Client: The target is a transferase from Microbacteriaceae, possibly a single domain of it: MARIWEEVETDSGEVSRYRRHGNGRGFVAPGAMVDATAFLDERSYVEKGARVGARAFIGAGSWIESGATVGVGAFIGANVRVGADARIGAGARLGSHSRIGSDVTISPGMRVPSDERIASGSVVRHPHEHPTAA

The starting minibinder is: MNASNWSQDEHEEMFAEGFRQLRRSFGDDPEQIAALSRTFRGMWRDAGHADADFDAFARRLFDA

A model of the two together, with the target as the first chain:
Amino acid sequence: MARIWEEVETDSGEVSRYRRHGNGRGFVAPGAMVDATAFLDERSYVEKGARVGARAFIGAGSWIESGATVGVGAFIGANVRVGADARIGAGARLGSHSRIGSDVTISPGMRVPSDERIASGSVVRHPHEHPTAA
Amino acid sequence: MNASNWSQDEHEEMFAEGFRQLRRSFGDDPEQIAALSRTFRGMWRDAGHADADFDAFARRLFDA
């Protein structure tokens, strides 16, 4: 059966340990903070210092790199890379195979299409902050 | 509605995508399906959509 944690040796000889998240069985590094209600697919990884908010979904093969945050209710598709210290807004939807660079900020409710690449340091906002009073 | 509220149809699409991923990995594990459903029901409620509509969609999705 699944273990509480697993050791992974990198090419540099470093050994990393992950715990299985109770909701979806995804891998969680020491020092990561993942809300109990978030669903992490069992082939997904959340690295040290990263944070995943309540009711978020992290799809198969996706990696949430060190220090990144995934907002409440965000949907991360399959095989997505969320770069170090990136900030994914609440309710954002990242399409499968998208790659979010380091230190990127994605506004709440934004949709990033599948296969999209967002350069490190970018701030992604709606072109017209939603019409007034709407 | 504000920028963070996806329509019911869009939430149905997200849930169906999550379910397909789960099934491809390990089939119809009832514990994982229940866990997935709880997470997506939370998203559904956050967007203000009715529980009865979630239940109806989930039944159709799981029977497909």

Consultant: All structures here are computed, and each effect on binding is a call from a model's assessment of the interface, not a measurement.

Client: Is binding to the target enhanced by R38→Q + G42→I?

Consultant: No, it is predicted to be greatly diminished. In the starting design, our template, both residues sit on helix 2, with R38 grazing target N23 and G42 grazing target R55. The variant cannot be placed reliably. Isoleucine may crowd a spot where glycine fits, but losing the arginine could also matter.

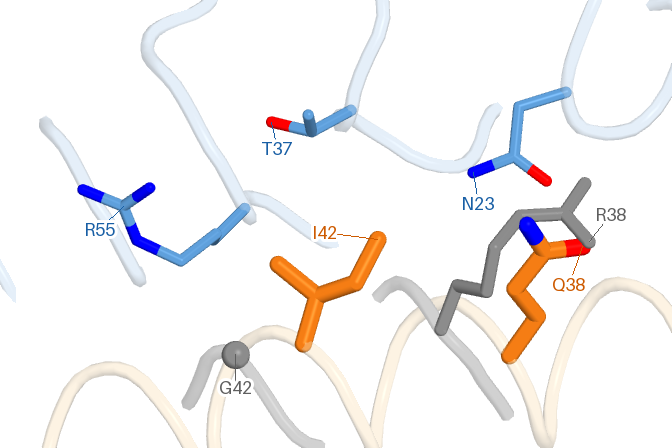
Binder R38→Q + G42→I near target N23, T37 and R55, with old side chains gray, new ones orange and target residues blue. Each close-up shows one of several predicted models, with close polar atoms joined by dashes; the discussion ignores those that don't recur across predictions.

Client: Should I prioritize E17→V + A35→Y when choosing which binders to make?

Consultant: No, deprioritize it; predicted binding falls sharply. E17, on helix 1, lies against target F75 and hydrogen-bonds to target S96, while A35, on helix 2, rests on target F39. No dependable pose emerges. Valine cannot make that bond and tyrosine may be too bulky, so either could be responsible.

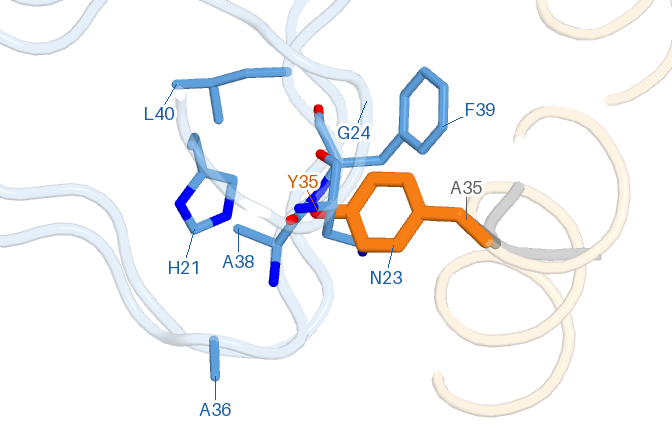
Binder A35→Y, overlaid on the template's pose, near target N23, G24 and F39.

Client: Is W6→E an improvement or a regression over the template?

Consultant: A large predicted regression. This loop tryptophan lies against target R93 and R111 and hydrogen-bonds to the target's G91 backbone. With glutamate, the model finds no convincing placement. That suggests these arginines are better served by a broad aromatic face than by an opposite charge.

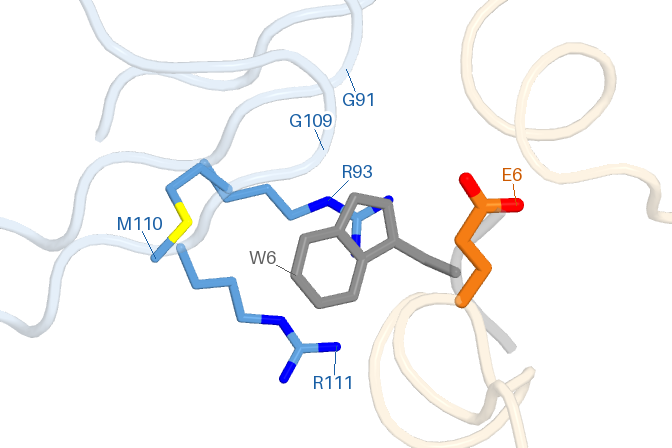
Binder W6→E beside target G91, R93 and R111.

Client: Is M14→I + R38→E harmful or helpful?

Consultant: Very harmful, by the prediction. M14, on helix 1, nestles against target F75 and R93, while R38 only brushes target N23. The variant's position is uncertain. Branched isoleucine may lack methionine's flexible reach, though its effect cannot be separated from the charge reversal.

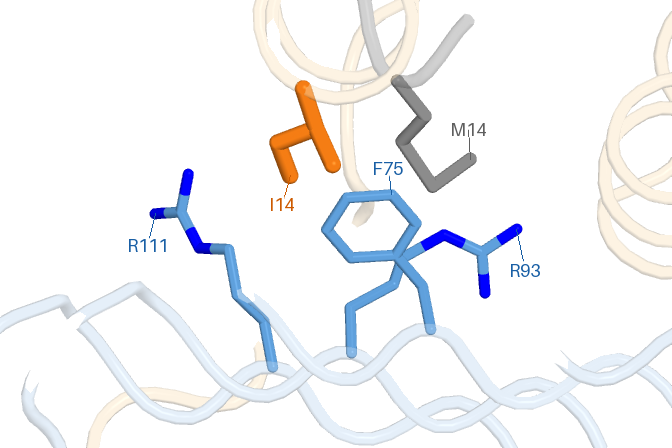
Binder M14→I beside target F75, R93 and R111.

Client: What's the verdict on W6→H + D46→Y?

Consultant: Unfavourable, with much weaker predicted binding. Histidine offers target R93 and R111 a smaller ring than tryptophan, and tyrosine removes the charge behind the salt bridge from D46, on helix 2, to target R55. No reliable complex forms in the model, and either change might explain that.

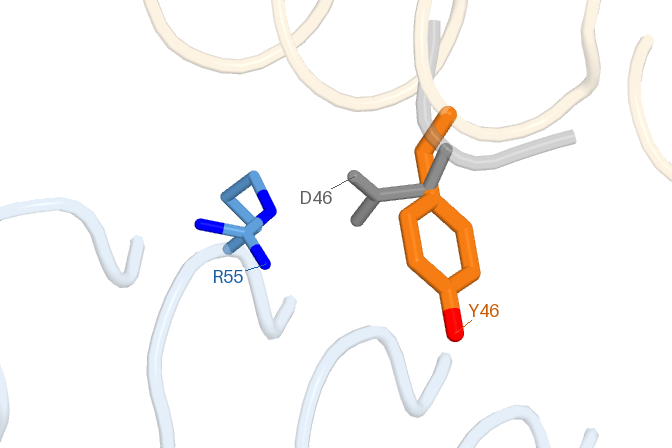
Binder D46→Y, overlaid on the template's pose, beside target R55.

Client: Does Q8→E + F26→Y enhance binding?

Consultant: Yes, predicted binding is enhanced, and this becomes the template. Both sit on helix 1, where position 8 has no consistent target contact before or after. F26 rests on target E42; Y26 also lies against target G24 and F39 and hydrogen-bonds to the backbone of G24 and E42.

Elsewhere, binder W6 loses its bond to target G91, E17 leaves target F75, and L22 leaves target F39. Tyrosine's hydroxyl plausibly anchors the ring to the target's loops, although the paired mutation leaves the credit unsettled.

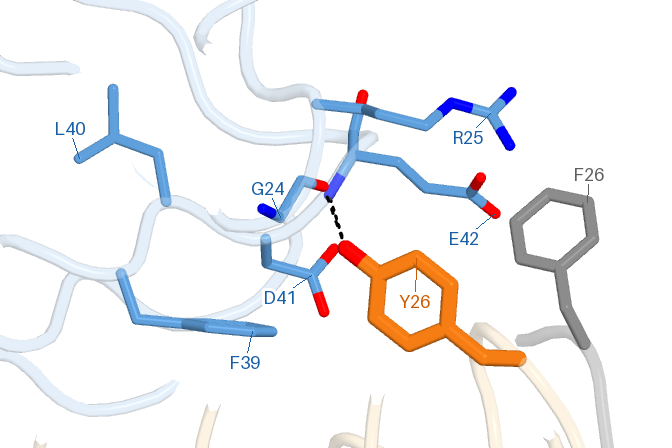
Binder F26→Y among target G24, F39 and E42.

Client: Should I prioritize L36→Y?

Consultant: No, expected binding drops steeply. On helix 2, tyrosine still meets target F39 and F57, as leucine does, and binder E17 gains a salt bridge to target R93. However, binder Q21 and F40 lose target F57, and F40 also loses target F75. The ring probably disturbs its neighbours' fit.

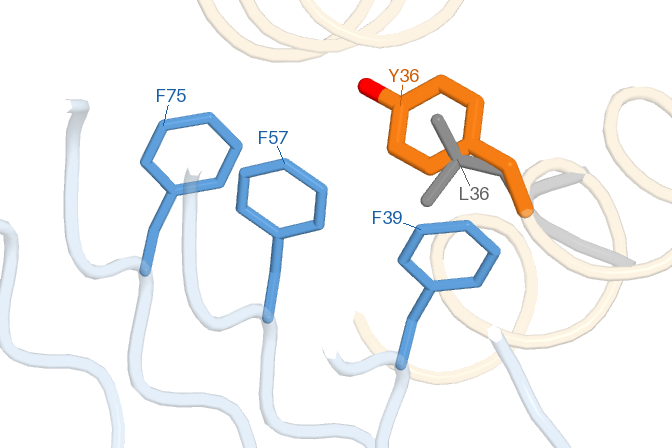
Binder L36→Y beside target F39, F57 and F75.

Client: Does T39→V + A50→S improve on the template or regress?

Consultant: It regresses badly in the prediction. Binder T39, on helix 2, hydrogen-bonds to target N23 and the T37 backbone and touches target F39 and R55. Valine keeps only R55, against which binder D46 stops packing. Loop position 50 makes no lasting contact either way, so suspicion falls on valine.

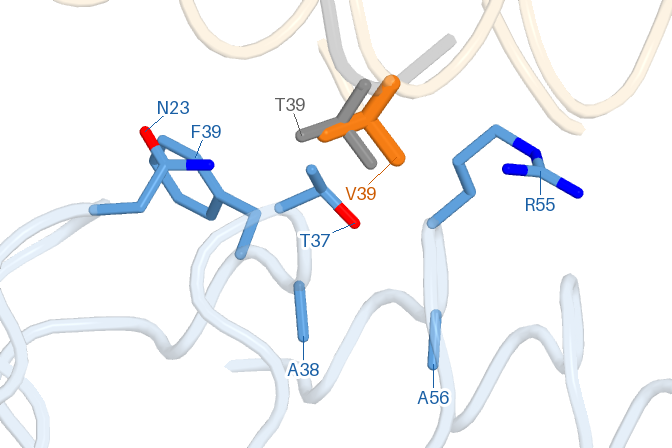
Binder T39→V near target N23, T37, F39 and R55.

Client: Is T39→V alone harmful or helpful?

Consultant: Strongly harmful, according to the model. The same contacts disappear, so the serine is not needed for the damage. Valine is nearly threonine's shape, with a methyl replacing the hydroxyl, which points to the hydrogen bonds as the important loss.

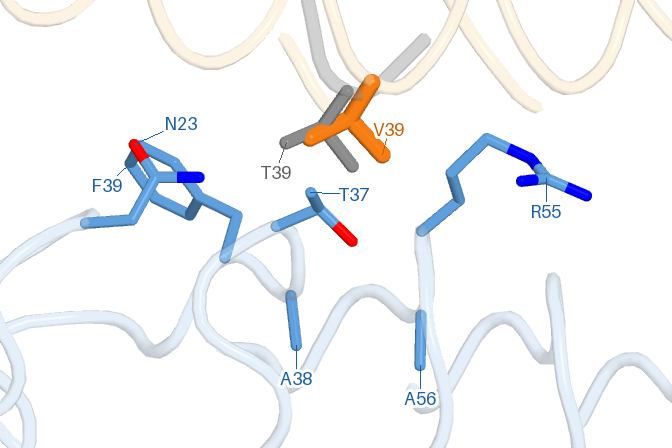
Binder T39→V beside target N23, T37, A38 and R55.

Client: What's the verdict on F40→G?

Consultant: Unfavourable, with far weaker binding expected. F40, on helix 2, presses against target F57 and F75, and without it the binder has no trustworthy placement. Glycine likely leaves a hole in this aromatic cluster and may also loosen the helix.

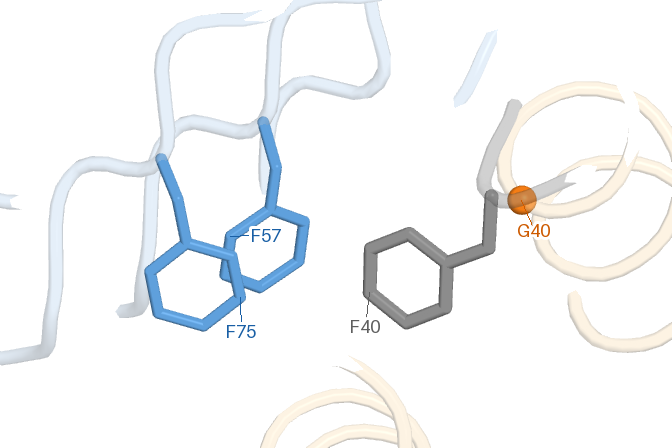
Binder F40→G, overlaid on the template's pose, beside target F57 and F75.

Client: Is binding enhanced by S25→Q?

Consultant: No, it is greatly diminished in the model. S25, on helix 1, hydrogen-bonds to target D41 and touches E42; glutamine merely skims target D41, E42 and R43. Binder L22 regains target F39 and Y26 gains a bond to target E42, but Y26 loses target G24 and Q21 loses target F57. Glutamine seems too long for this close approach.

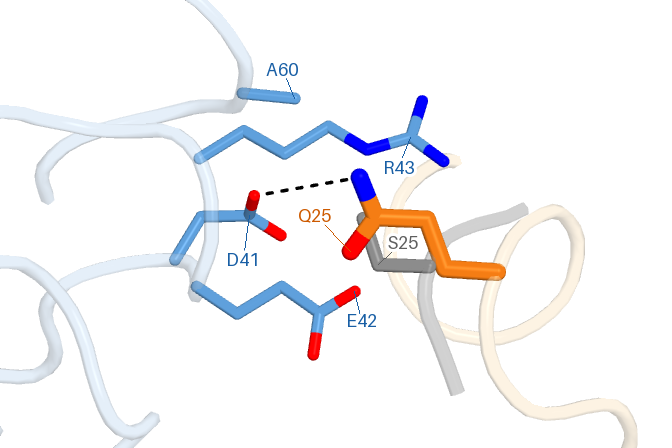
Binder S25→Q near target D41, E42 and R43.

Client: Should W6→Y + M43→R be a priority?

Consultant: No, predicted binding falls a long way. Tyrosine contacts and hydrogen-bonds to target G91, giving up tryptophan's hold on target R93, R111 and the G109 backbone. On helix 2, M43 touches target A56, F57 and G73, whereas arginine bonds to the backbone of target R55 and G73.

The binder shifts, with S25 losing target D41 and E42, and Y26 its bond to target G24. The new bonds apparently fail to compensate, though neither mutation can be singled out.

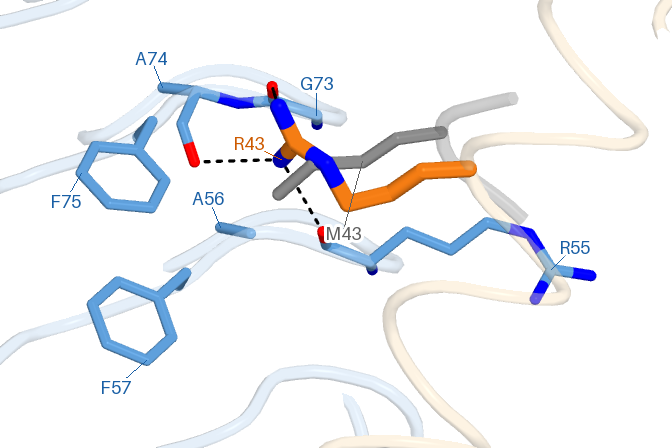
Binder M43→R near target R55, A56, F57 and G73.

Client: Is A3→G + G42→D an improvement or a regression?

Consultant: A severe regression, as computed. Binder loop residue A3 touches target P108, and G42 lightly meets target R55. Although aspartate could in principle pair with that arginine, no credible pose results. Position 42 may have little room, or the extra glycine may make the binder's loop too mobile.

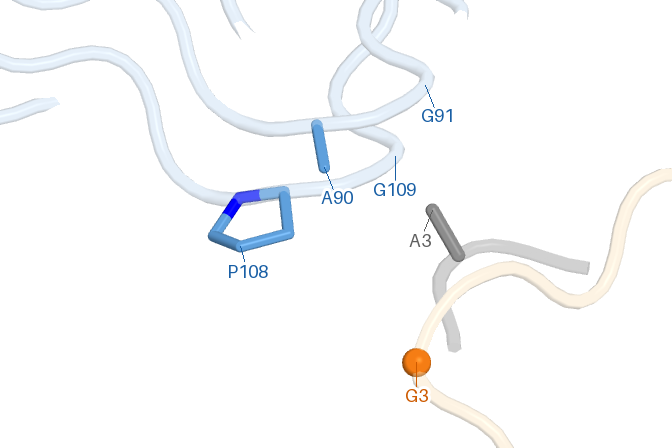
Binder A3→G near target G91, P108 and G109.

Client: Is E13→M + L36→V harmful or helpful?

Consultant: Very harmful, the prediction suggests. E13, on helix 1, only grazes target R93 in this template, and methionine finds no regular partner. V36 still touches target F39 and F57, but binder Q21 loses target F57 and A60, and S25 its bond to target D41. Shorter valine may reseat the helices, though methionine could contribute.

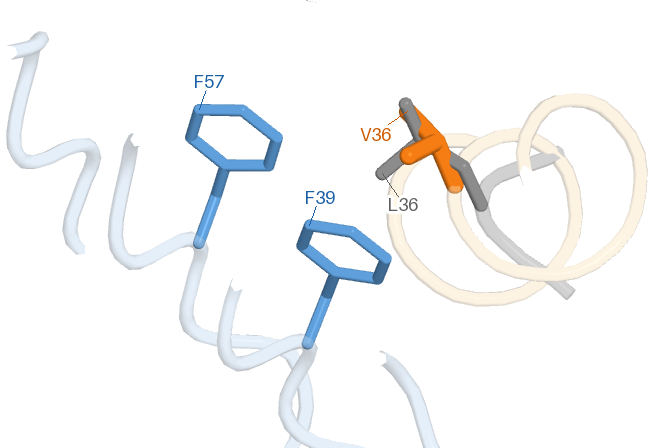
Binder L36→V beside target F39 and F57.

Client: What's the verdict on Q32→R + A35→N?

Consultant: Unfavourable, with much weaker modelled binding. On helix 2, Q32 brushes target G24, R25 and F39, while arginine forms a salt bridge with target E42. N35 keeps alanine's contact with target F39. However, binder S25 loses target D41 and E42, and Q21 loses target F57. Either larger side chain may displace helix 1.

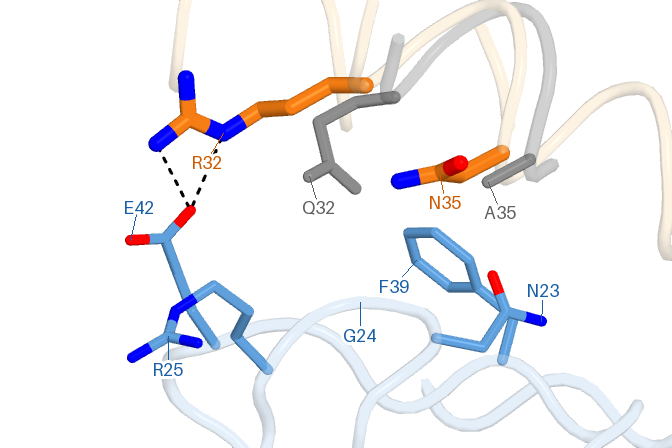
Binder Q32→R + A35→N near target G24, R25, F39 and E42.

Client: Does M43→V enhance binding?

Consultant: Yes, the model predicts an enhancement, and this becomes the template. Methionine lies against target A56, F57 and G73, whereas valine only skims target R55 and G73. Meanwhile, binder E17 regains target F75. A compact side chain may let the helices settle better, but the contacts do not fully explain the gain.

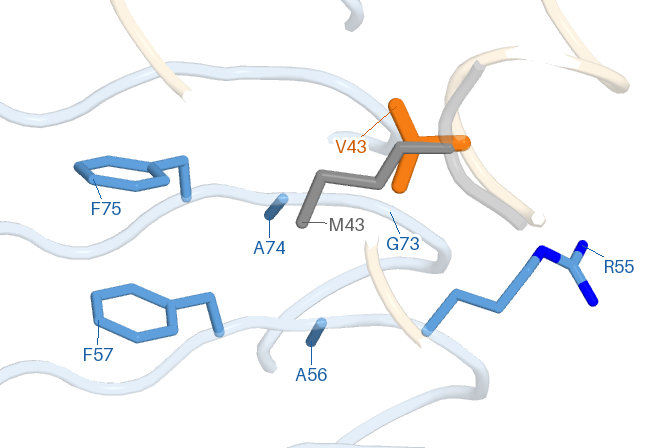
Binder M43→V near target R55, A56, F57 and G73.

Client: Should I prioritize L36→I?

Consultant: No, computed binding falls sharply. Isoleucine retains leucine's contacts with target F39 and F57, and binder E10 gains one with target R111, so the contacts do not explain the drop. Together with the tyrosine and valine variants, it suggests that leucine's particular shape matters.

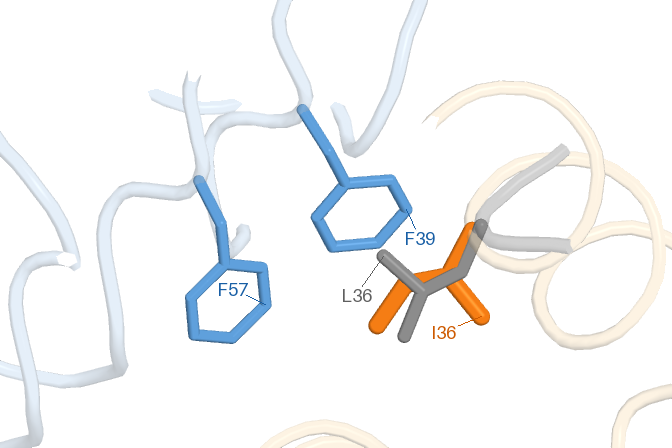
Binder L36→I beside target F39 and F57.

Client: Is E13→K + T39→A an improvement or a regression?

Consultant: A major predicted regression. In this template E13 forms a salt bridge with target R93, which lysine would tend to repel. Alanine lacks the hydroxyl that T39 offers target N23 and T37. The model cannot dock the variant with confidence. Both changes are plausible causes, and the loss fits the earlier result for T39→V.

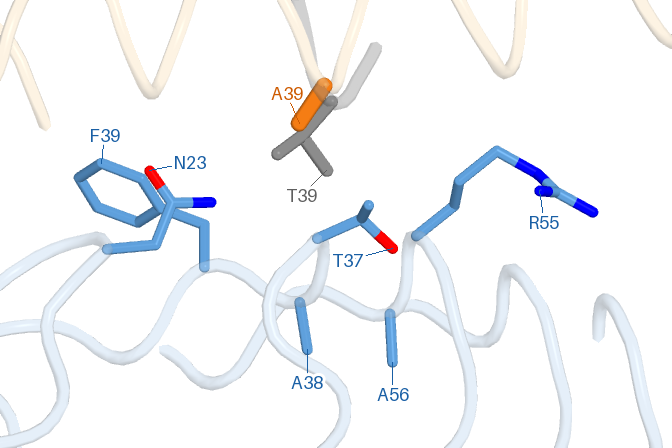
Binder T39→A, overlaid on the template's pose, near target N23, T37 and R55.

Client: Which design is best overall?

Consultant: The one carrying Q8→E + F26→Y + M43→V, with a confidently modelled interface and far better predicted binding than the start: MNASNWSEDEHEEMFAEGFRQLRRSYGDDPEQIAALSRTFRGVWRDAGHADADFDAFARRLFDA

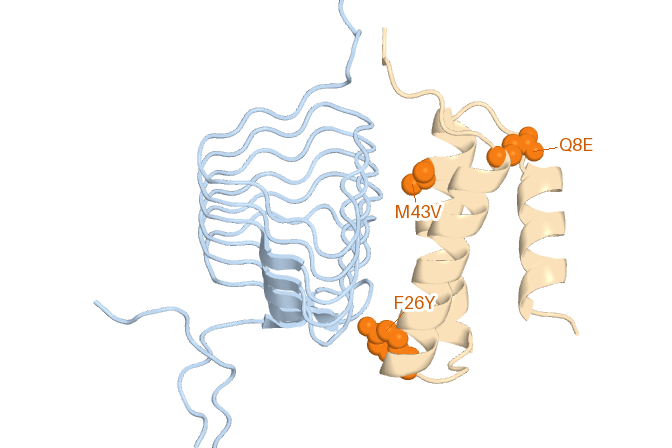
The final complex, with the target pale blue, the binder pale orange and side chains that differ from the start as orange spheres.

Client: What does this target want from a binder?

Consultant: The predictions favour closely fitted packing over the target's F39, F57 and F75. Binder L36 and F40 sit centrally, with leucine preferred even to isoleucine, supported by M14, E17, Q21 and A35. At position 43, compact valine is favoured over methionine.

Around that patch, they favour well-placed hydroxyls: binder T39 for target N23 and T37, S25 for target D41, and probably Y26 for the backbone of target G24 and E42. The target's R93 is met by binder W6's broad ring and E13's negative charge, and its R55 by binder D46.

The predictions argue against shrinking F40, removing T39's hydroxyl, lengthening S25 or trading W6 for an acid. Enlarging A35 or G42 also looks risky, though that evidence comes only from paired mutations. A new salt bridge or hydrogen bond is not enough when it comes with the loss of existing packing.